# Side-chain edits to a minibinder against a Barnesiellaceae DUF695 protein

Target, a DUF695 domain-containing protein from Barnesiellaceae: MFSNEWFAGESESDKGRIITRGRMFAENGNVSGAFRTRAEMQWKYKGETDGMPSADETEVIDRIMNLLTESLERSNIAILTAIHIGGRQALYVYYTQELQAFSGKVNELLGKLPSLPIQIGATEDPDWTDYKQMLKKFGINH

Starting minibinder, 64 residues: SFIRFYQGGQSVAFDVDELEEGKTYEAYNDDEDDDYILYAEAEFYKDDNGKWRVKSLLQMFVPK

Here is the predicted structure of the unmutated complex.
Amino acid sequence: MFSNEWFAGESESDKGRIITRGRMFAENGNVSGAFRTRAEMQWKYKGETDGMPSADETEVIDRIMNLLTESLERSNIAILTAIHIGGRQALYVYYTQELQAFSGKVNELLGKLPSLPIQIGATEDPDWTDYKQMLKKFGINH
Amino acid sequence: SFIRFYQGGQSVAFDVDELEEGKTYEAYNDDEDDDYILYAEAEFYKDDNGKWRVKSLLQMFVPK
Repeated sequence: MFSNEWFAGESESDKGRIITRGRMFAENGNVSGAFRTRAEMQWKYKGETDGMPSADETEVIDRIMNLLTESLERSNIAILTAIHIGGRQALYVYYTQELQAFSGKVNELLGKLPSLPIQIGATEDPDWTDYKQMLKKFGINH
Repeated sequence: SFIRFYQGGQSVAFDVDELEEGKTYEAYNDDEDDDYILYAEAEFYKDDNGKWRVKSLLQMFVPK
């Protein structure tokens, strides 16, 4: 079972304030070491003038997170480790066992949304270096 | 054989017989939507078992 412990943090970027929801102990779901690919799903929302989501967009961000994460984790395809919100975008960070399966599940659950500027990025990170750097950035020692 | 990624009911594919480590590959799918192209860039590597895996991916819809 994956961790239910989360932290919240704030940082500054070239695009303004970023709110991070980070998952503590997320690596406990990766005992096998099979979750070696860091996958990002980016949704570019319209946003308010400060780059933060509107109330309606916040609801969509949360609904997407809940829908995707429940399915991806139940099927053991991916583990959600962080959500970064700000700068007119929501960035969901997963670690996945298999990127093709990840993209297929996202496609299944979100359907045909080409009008939404959704971007998927991924890179190999078998040691979870990016996750560990996020924890360090926000002073999370575990 | 092919490595395939899906998005928005469309997919892009990369032919494993043409892959080399250290190179970036592009793929497109512009057949299914009048307004958008599914675009991807990827790098690949070969694991210890000789299987091609994704080193990095960027995939998005871009306007036509």

The site combined a target strand, I118 to E124, with a helix bearing L99, Q100, S103 and N107. In the starting design, binder strand 5 paired with the target strand through backbone hydrogen bonds from K55, L57 and Q59. Binder strand 1 and the following loop lay against the helix. All structures and binding outcomes described here were computed, not measured.

## 1. Q10→M

Q10→M likely made the binder neither tighter nor looser than the starting design, according to the prediction. The glutamine, on binder strand 2, only grazed target N107, and methionine found no lasting contact, which suggested a peripheral position. The starting design was retained.

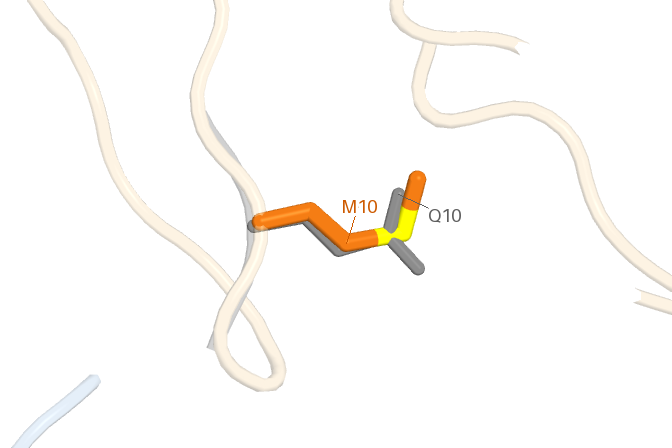
Q10→M, with the old side chain gray and the new one orange; target residues, blue in other close-ups, are too distant to be drawn. These views use one predicted model apiece and draw its polar contacts as dashes; only those that persist from model to model count as bonds in the text.

## 2. Q7→L and Q59→L

Together, Q7→L and Q59→L strengthened predicted binding. On binder strand 1, Q7 had hydrogen-bonded to the backbone of target I118, whereas L7 packed against that residue. On strand 5, L59 kept the backbone pairing with target I120 and added packing against it.

Binder F5 lost its packing against target S103, as did binder S56 against target T123. Matching leucines to nonpolar isoleucines probably outweighed these losses, although neither edit could be credited alone. Both were carried forward.

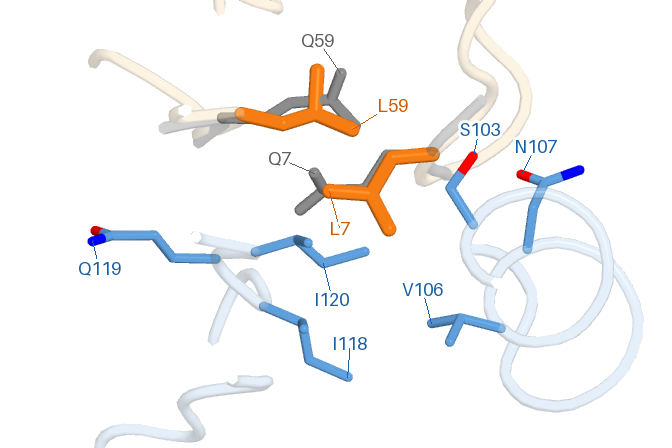
Q7→L and Q59→L with target S103, V106, N107 and I118 to I120.

## 3. L57→F

L57→F was predicted to render the binder far less potent at binding than the best design so far. L57, on strand 5, had paired with the backbone of target A122 and rested against target L99. The variant could not be placed reliably on the target, possibly because the rigid ring was too large for the space between strand and helix.

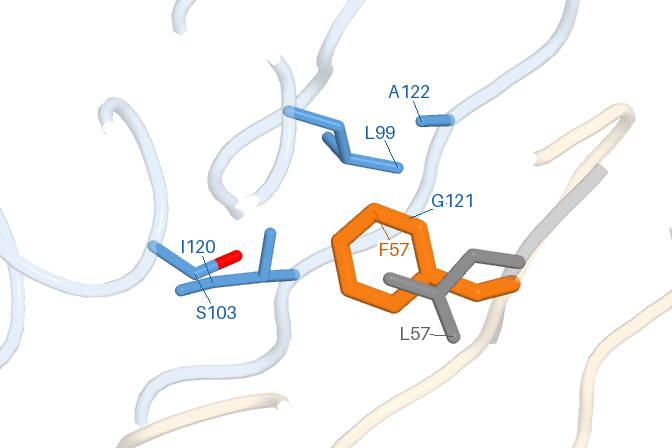
L57→F with target L99, S103 and I120 to A122.

## 4. R4→I and F61→R

With R4→I and F61→R, predicted binding went down. Binder position 4, on strand 1, kept its backbone hydrogen bond to target Q100. On strand 5, F61 had only brushed target I118, while R61 hydrogen-bonded to the backbone of target L116. These contacts did not explain the decline, and both edits were dropped.

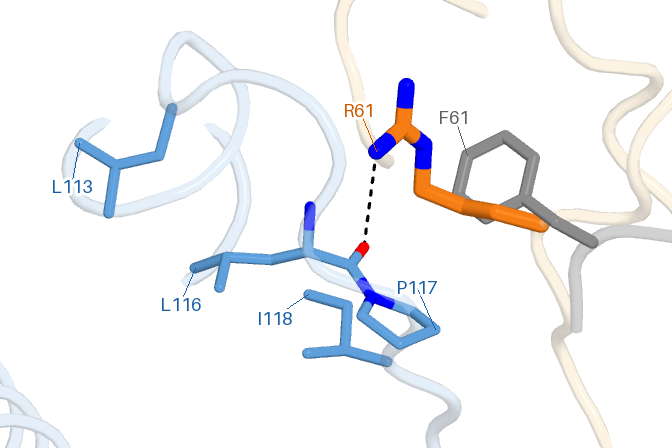
F61→R with target L113, L116, P117 and I118.

## 5. I3→Q and G9→D

The result of I3→Q with G9→D was much poorer predicted binding. Binder I3, on strand 1, had packed against target Q100, and the backbone of loop residue G9 had hydrogen-bonded to target N107. No dependable model of the complex emerged. Either edit could have disturbed contact with the helix, and this variant did not separate them.

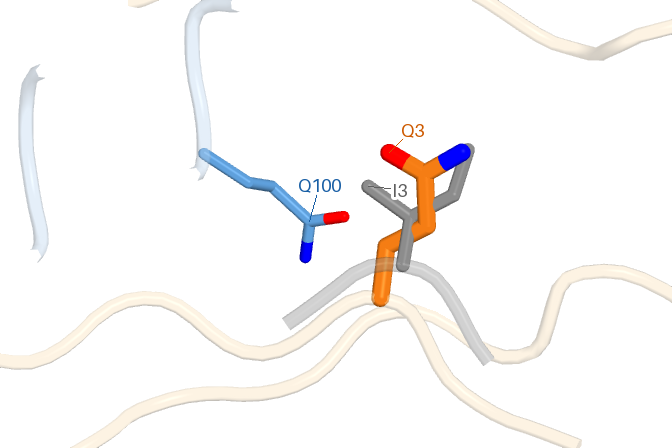
I3→Q with target Q100.

## 6. L57→A

Grafting L57→A onto the best design so far greatly improved its modelled grip on the target. Alanine preserved the backbone pairing with target A122 but gave up packing against target L99. The backbone hydrogen bond from binder R4 to target Q100 also disappeared.

Losing contacts would not itself explain a gain. Taken with the phenylalanine result, however, it suggested a cramped position where a methyl group lets the paired strands settle more comfortably. A57 was carried forward.

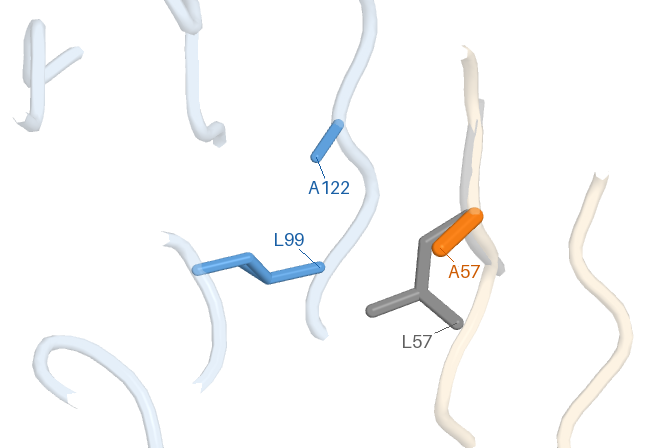
L57→A with target L99 and A122.

## 7. V54→M and L58→F

V54→M with L58→F was predicted to give a much looser binder than the best design so far. On strand 5, V54 had lightly touched target L99, Q100 and E124, whereas M54 packed against target T37, L99 and A122. F58 lay against target Q119, as leucine had.

Binder K55 gained a backbone hydrogen bond to target T123, but binder R53 lost its bond to the backbone of target Q97. Added bulk at either position may have displaced the strand.

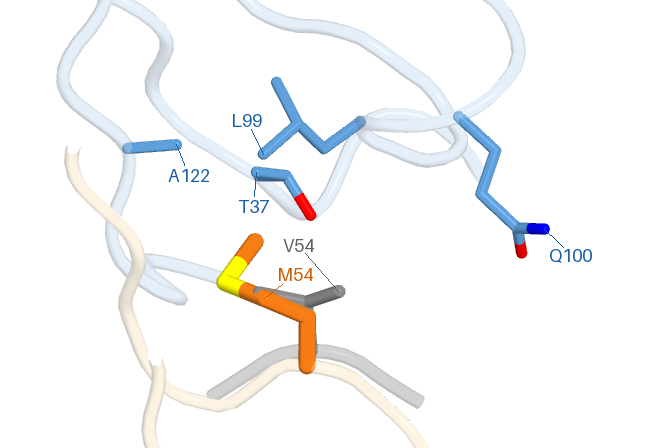
V54→M with target T37, L99, Q100 and A122.

## 8. G9→D

G9→D alone sharply weakened predicted binding. The binder loop lost this residue's backbone hydrogen bond to target N107, and aspartate made no stable contact in return. Glycine can adopt backbone angles unfavorable to other residues, which this loop may require. The edit could therefore have been enough to cause the decline in variant 5.

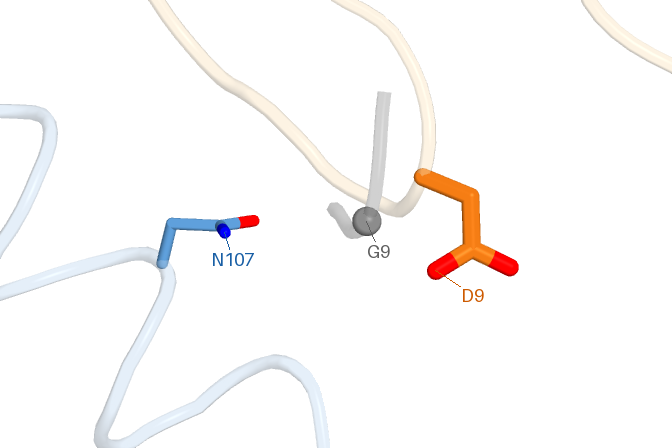
G9→D with target N107.

## 9. Y6→H

Y6→H rendered the binder more potent in predicted binding than the best design so far. On strand 1, histidine retained tyrosine's packing against target N107, and its backbone regained a hydrogen bond to target S103 seen in the starting design. The smaller ring may have seated the strand better against the helix. H6 was carried forward.

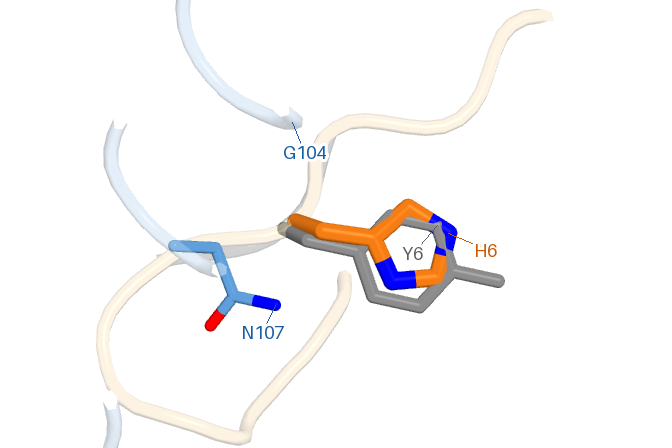
Y6→H with target G104 and N107.

## 10. L58→T

When L58→T was made, computed binding fell. In the best design so far, L58 only skimmed target Q119, I120 and G121, while threonine packed against Q119. Although threonine generally suits strands, the closer contact brought no benefit, and the cause of the loss was unclear.

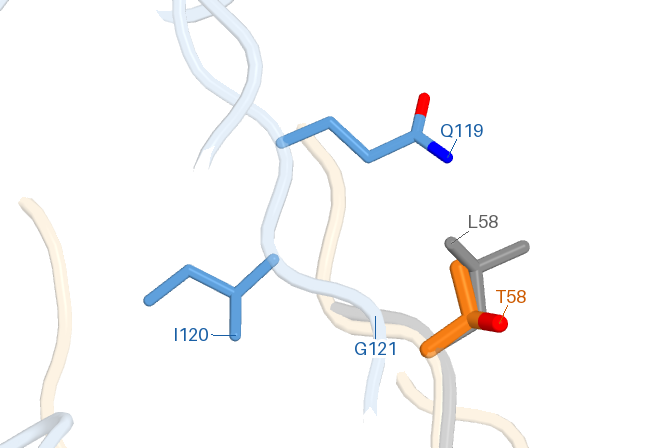
L58→T with target Q119, I120 and G121.

## 11. L7→N

For L7→N, the prediction was far poorer binding. Binder L7 by now packed against target V106 and I120, bridging helix and strand, whereas asparagine barely reached target N107. Binder H6 lost its contacts with target S103 and N107, and binder G9 lost its bond to N107.

New contacts, from binder Y36 to target L110 and L116 and from binder L59 to target L99, indicated a shifted pose. A short polar amide apparently could not replace the nonpolar anchor.

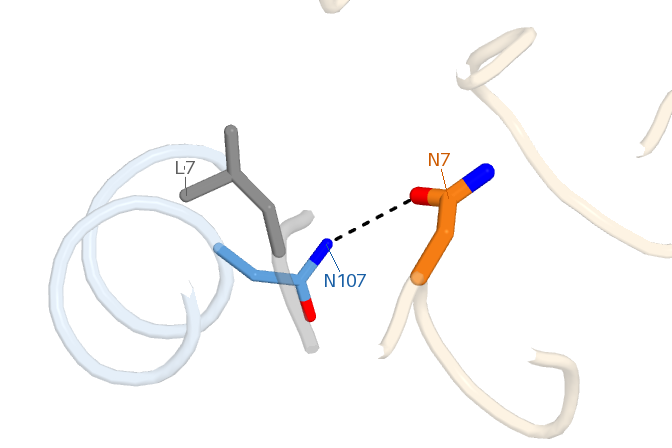
L7→N with target N107, the old binder laid onto the new pose.

## 12. L7→N and L59→R

Adding L7→N and L59→R to the best design so far greatly loosened its predicted grip. Both leucines had packed against target I120, with L7 also meeting target V106. The variant had no reliable bound pose, consistent with placing polar and charged groups on a nonpolar patch. Since L7→N was damaging alone, arginine's share was unknown.

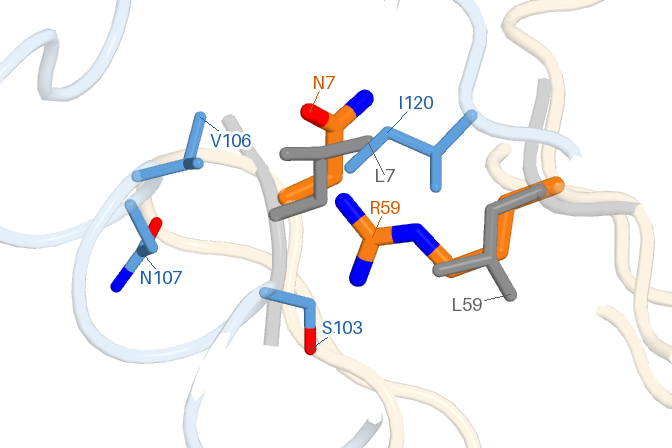
L7→N and L59→R with target S103, V106, N107 and I120, the variant laid onto the earlier design's pose.

## 13. K55→H

K55→H left the modelled binder about as tight as the best design so far. Both residues, on strand 5, paired with target E124 backbone to backbone, an interaction that need not depend on the side chain. K55 was retained.

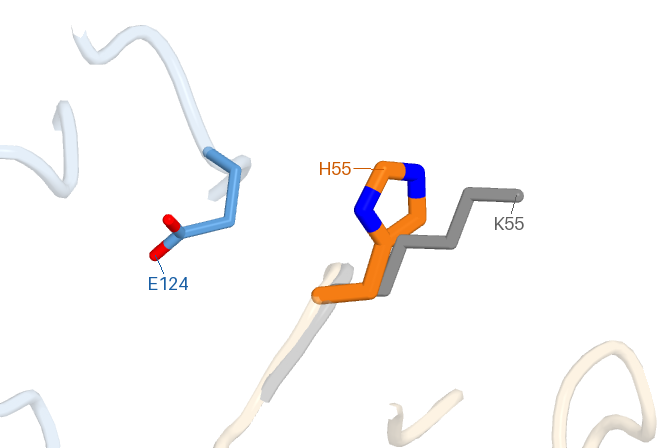
K55→H with target E124.

## 14. L59→V

L59→V severely weakened computed binding. Valine maintained the backbone pairing with target I120 but no longer packed against it. Binder L7 also moved from target V106 and I120 to I118. Nonpolar character alone seemed insufficient: leucine's longer reach may both cover I120 and help position L7.

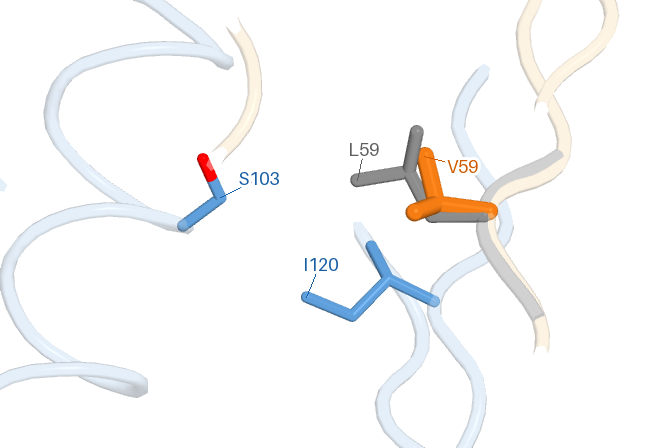
L59→V with target S103 and I120.

## 15. V54→Y

V54→Y was predicted to leave the binder much less potent at binding than the best design so far. Unlike the lightly touching valine, tyrosine packed against target T37 and L99 and hydrogen-bonded to the L99 backbone. However, binder K51 lost a salt bridge to target E98, and binder R53 lost its bond to target Q97. As with methionine in variant 7, a larger residue appeared to gain contacts at its neighbors' expense.

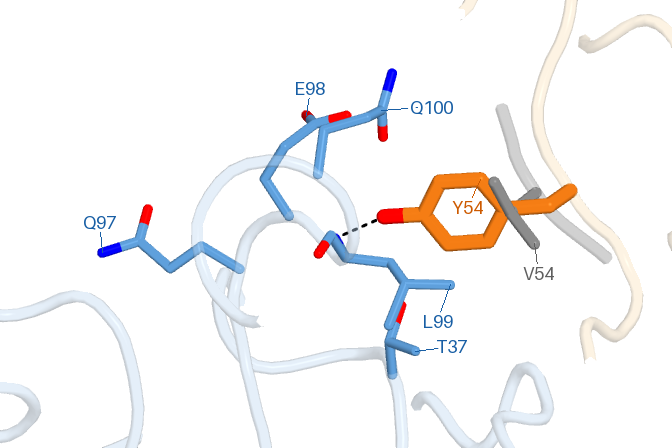
V54→Y with target T37 and Q97 to Q100.

## 16. A57→L and L58→T

With A57→L and L58→T, predicted binding dropped steeply. L57 again packed against target L99 and kept the pairing with target A122, while T58 made only glancing contact. Binder K55 gained a backbone bond to target T123, but binder L7 lost its packing against target V106. The decline exceeded that of L58→T alone, supporting a preference for a small residue at binder position 57.

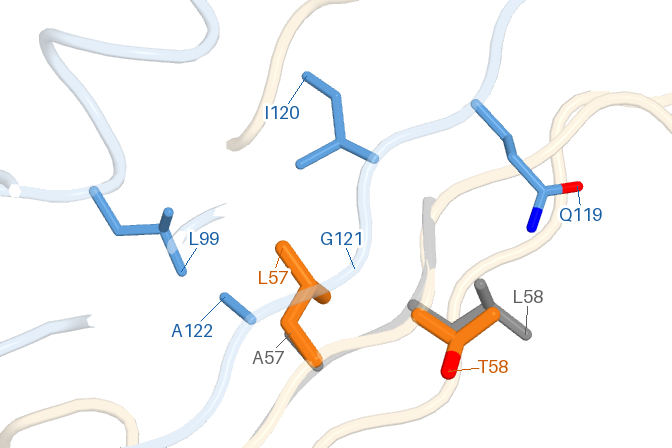
A57→L and L58→T with target L99 and Q119 to A122.

## 17. H6→E and L59→V

The net effect of H6→E and L59→V was poorer predicted binding. Glutamate preserved histidine's contacts with target S103 and N107, while valine again lacked packing against target I120. The decline was milder than with L59→V alone, so glutamate may have compensated in part, though its own contacts did not show how.

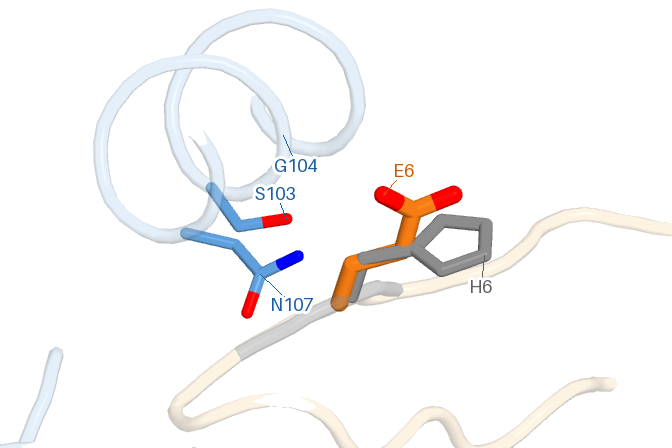
H6→E with target S103, G104 and N107.

## 18. F61→Y

Introducing F61→Y into the best design so far loosened its computed grip. A marginal contact with target I118 became a backbone-to-backbone hydrogen bond, and binder L7 gained packing against I118. The salt bridge between binder K51 and target E98 was lost, so gains at one end of strand 5 may have come at a cost to the other.

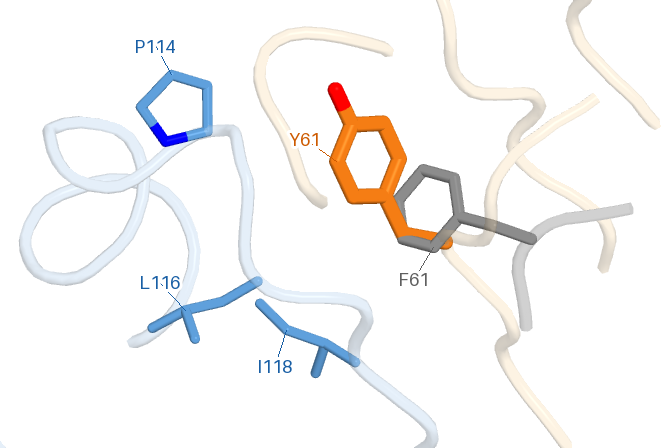
F61→Y with target P114, L116 and I118.

## 19. L59→K

L59→K gave a far looser predicted binder than the best design so far. Leucine had both paired with and packed against target I120, whereas the lysine variant found no convincing placement. Burying a charge beside that nonpolar side chain was probably unfavorable.

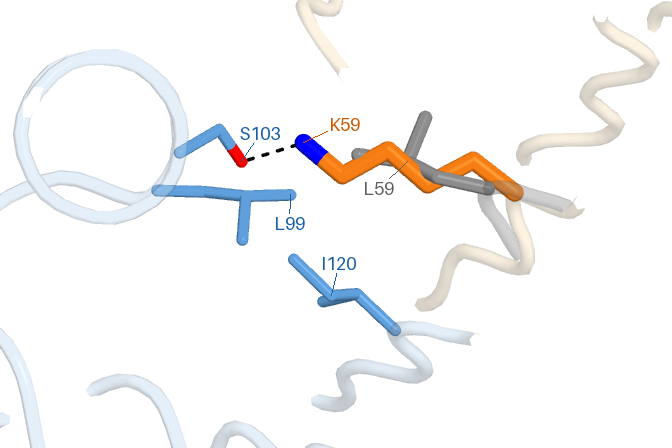
L59→K with target L99, S103 and I120.

## The final design and the target's preferences

Variant 9 was the best design overall. It carried Y6→H, Q7→L, L57→A and Q59→L, its interface was modelled with confidence, and its predicted binding was far better than that of the starting design.

Final sequence: SFIRFHLGGQSVAFDVDELEEGKTYEAYNDDEDDDYILYAEAEFYKDDNGKWRVKSALLMFVPK

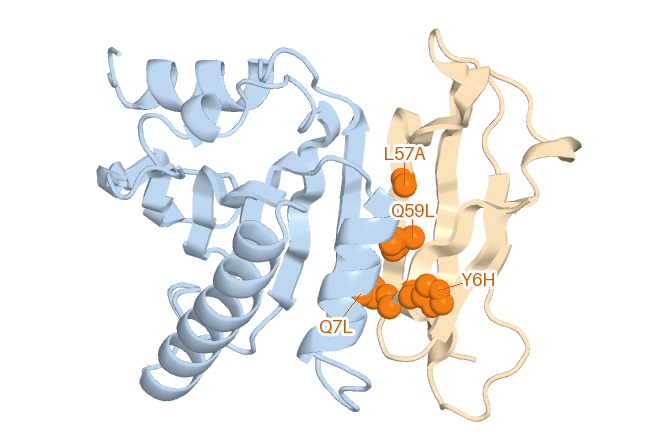
The final complex, with the target pale blue, the binder pale orange and side chains that differ from the start as orange spheres.

The predictions favored a binder that pairs its backbone at positions 55, 57 and 59 with target E124, A122 and I120. Position 55 accepted lysine or histidine, while position 57 did best with a small alanine. Leucines at binder positions 7 and 59 suited the nonpolar patch at target V106 and I120. Along the helix, histidine at position 6 and glycine at position 9 were favored beside target S103 and N107, while binder I3 and F5 covered target Q100. Binder D34 and K51 formed salt bridges with target K112 and E98, though neither was edited.

The predictions argued against bulk at binder positions 54 and 57, asparagine at 7, aspartate at 9, and a shorter or positively charged side chain at 59. No variant replacing binder L58 or F61 helped. Extra contacts often accompanied poorer predicted binding, so the favored side chains were those that appeared to fit without disturbing the rest of the interface.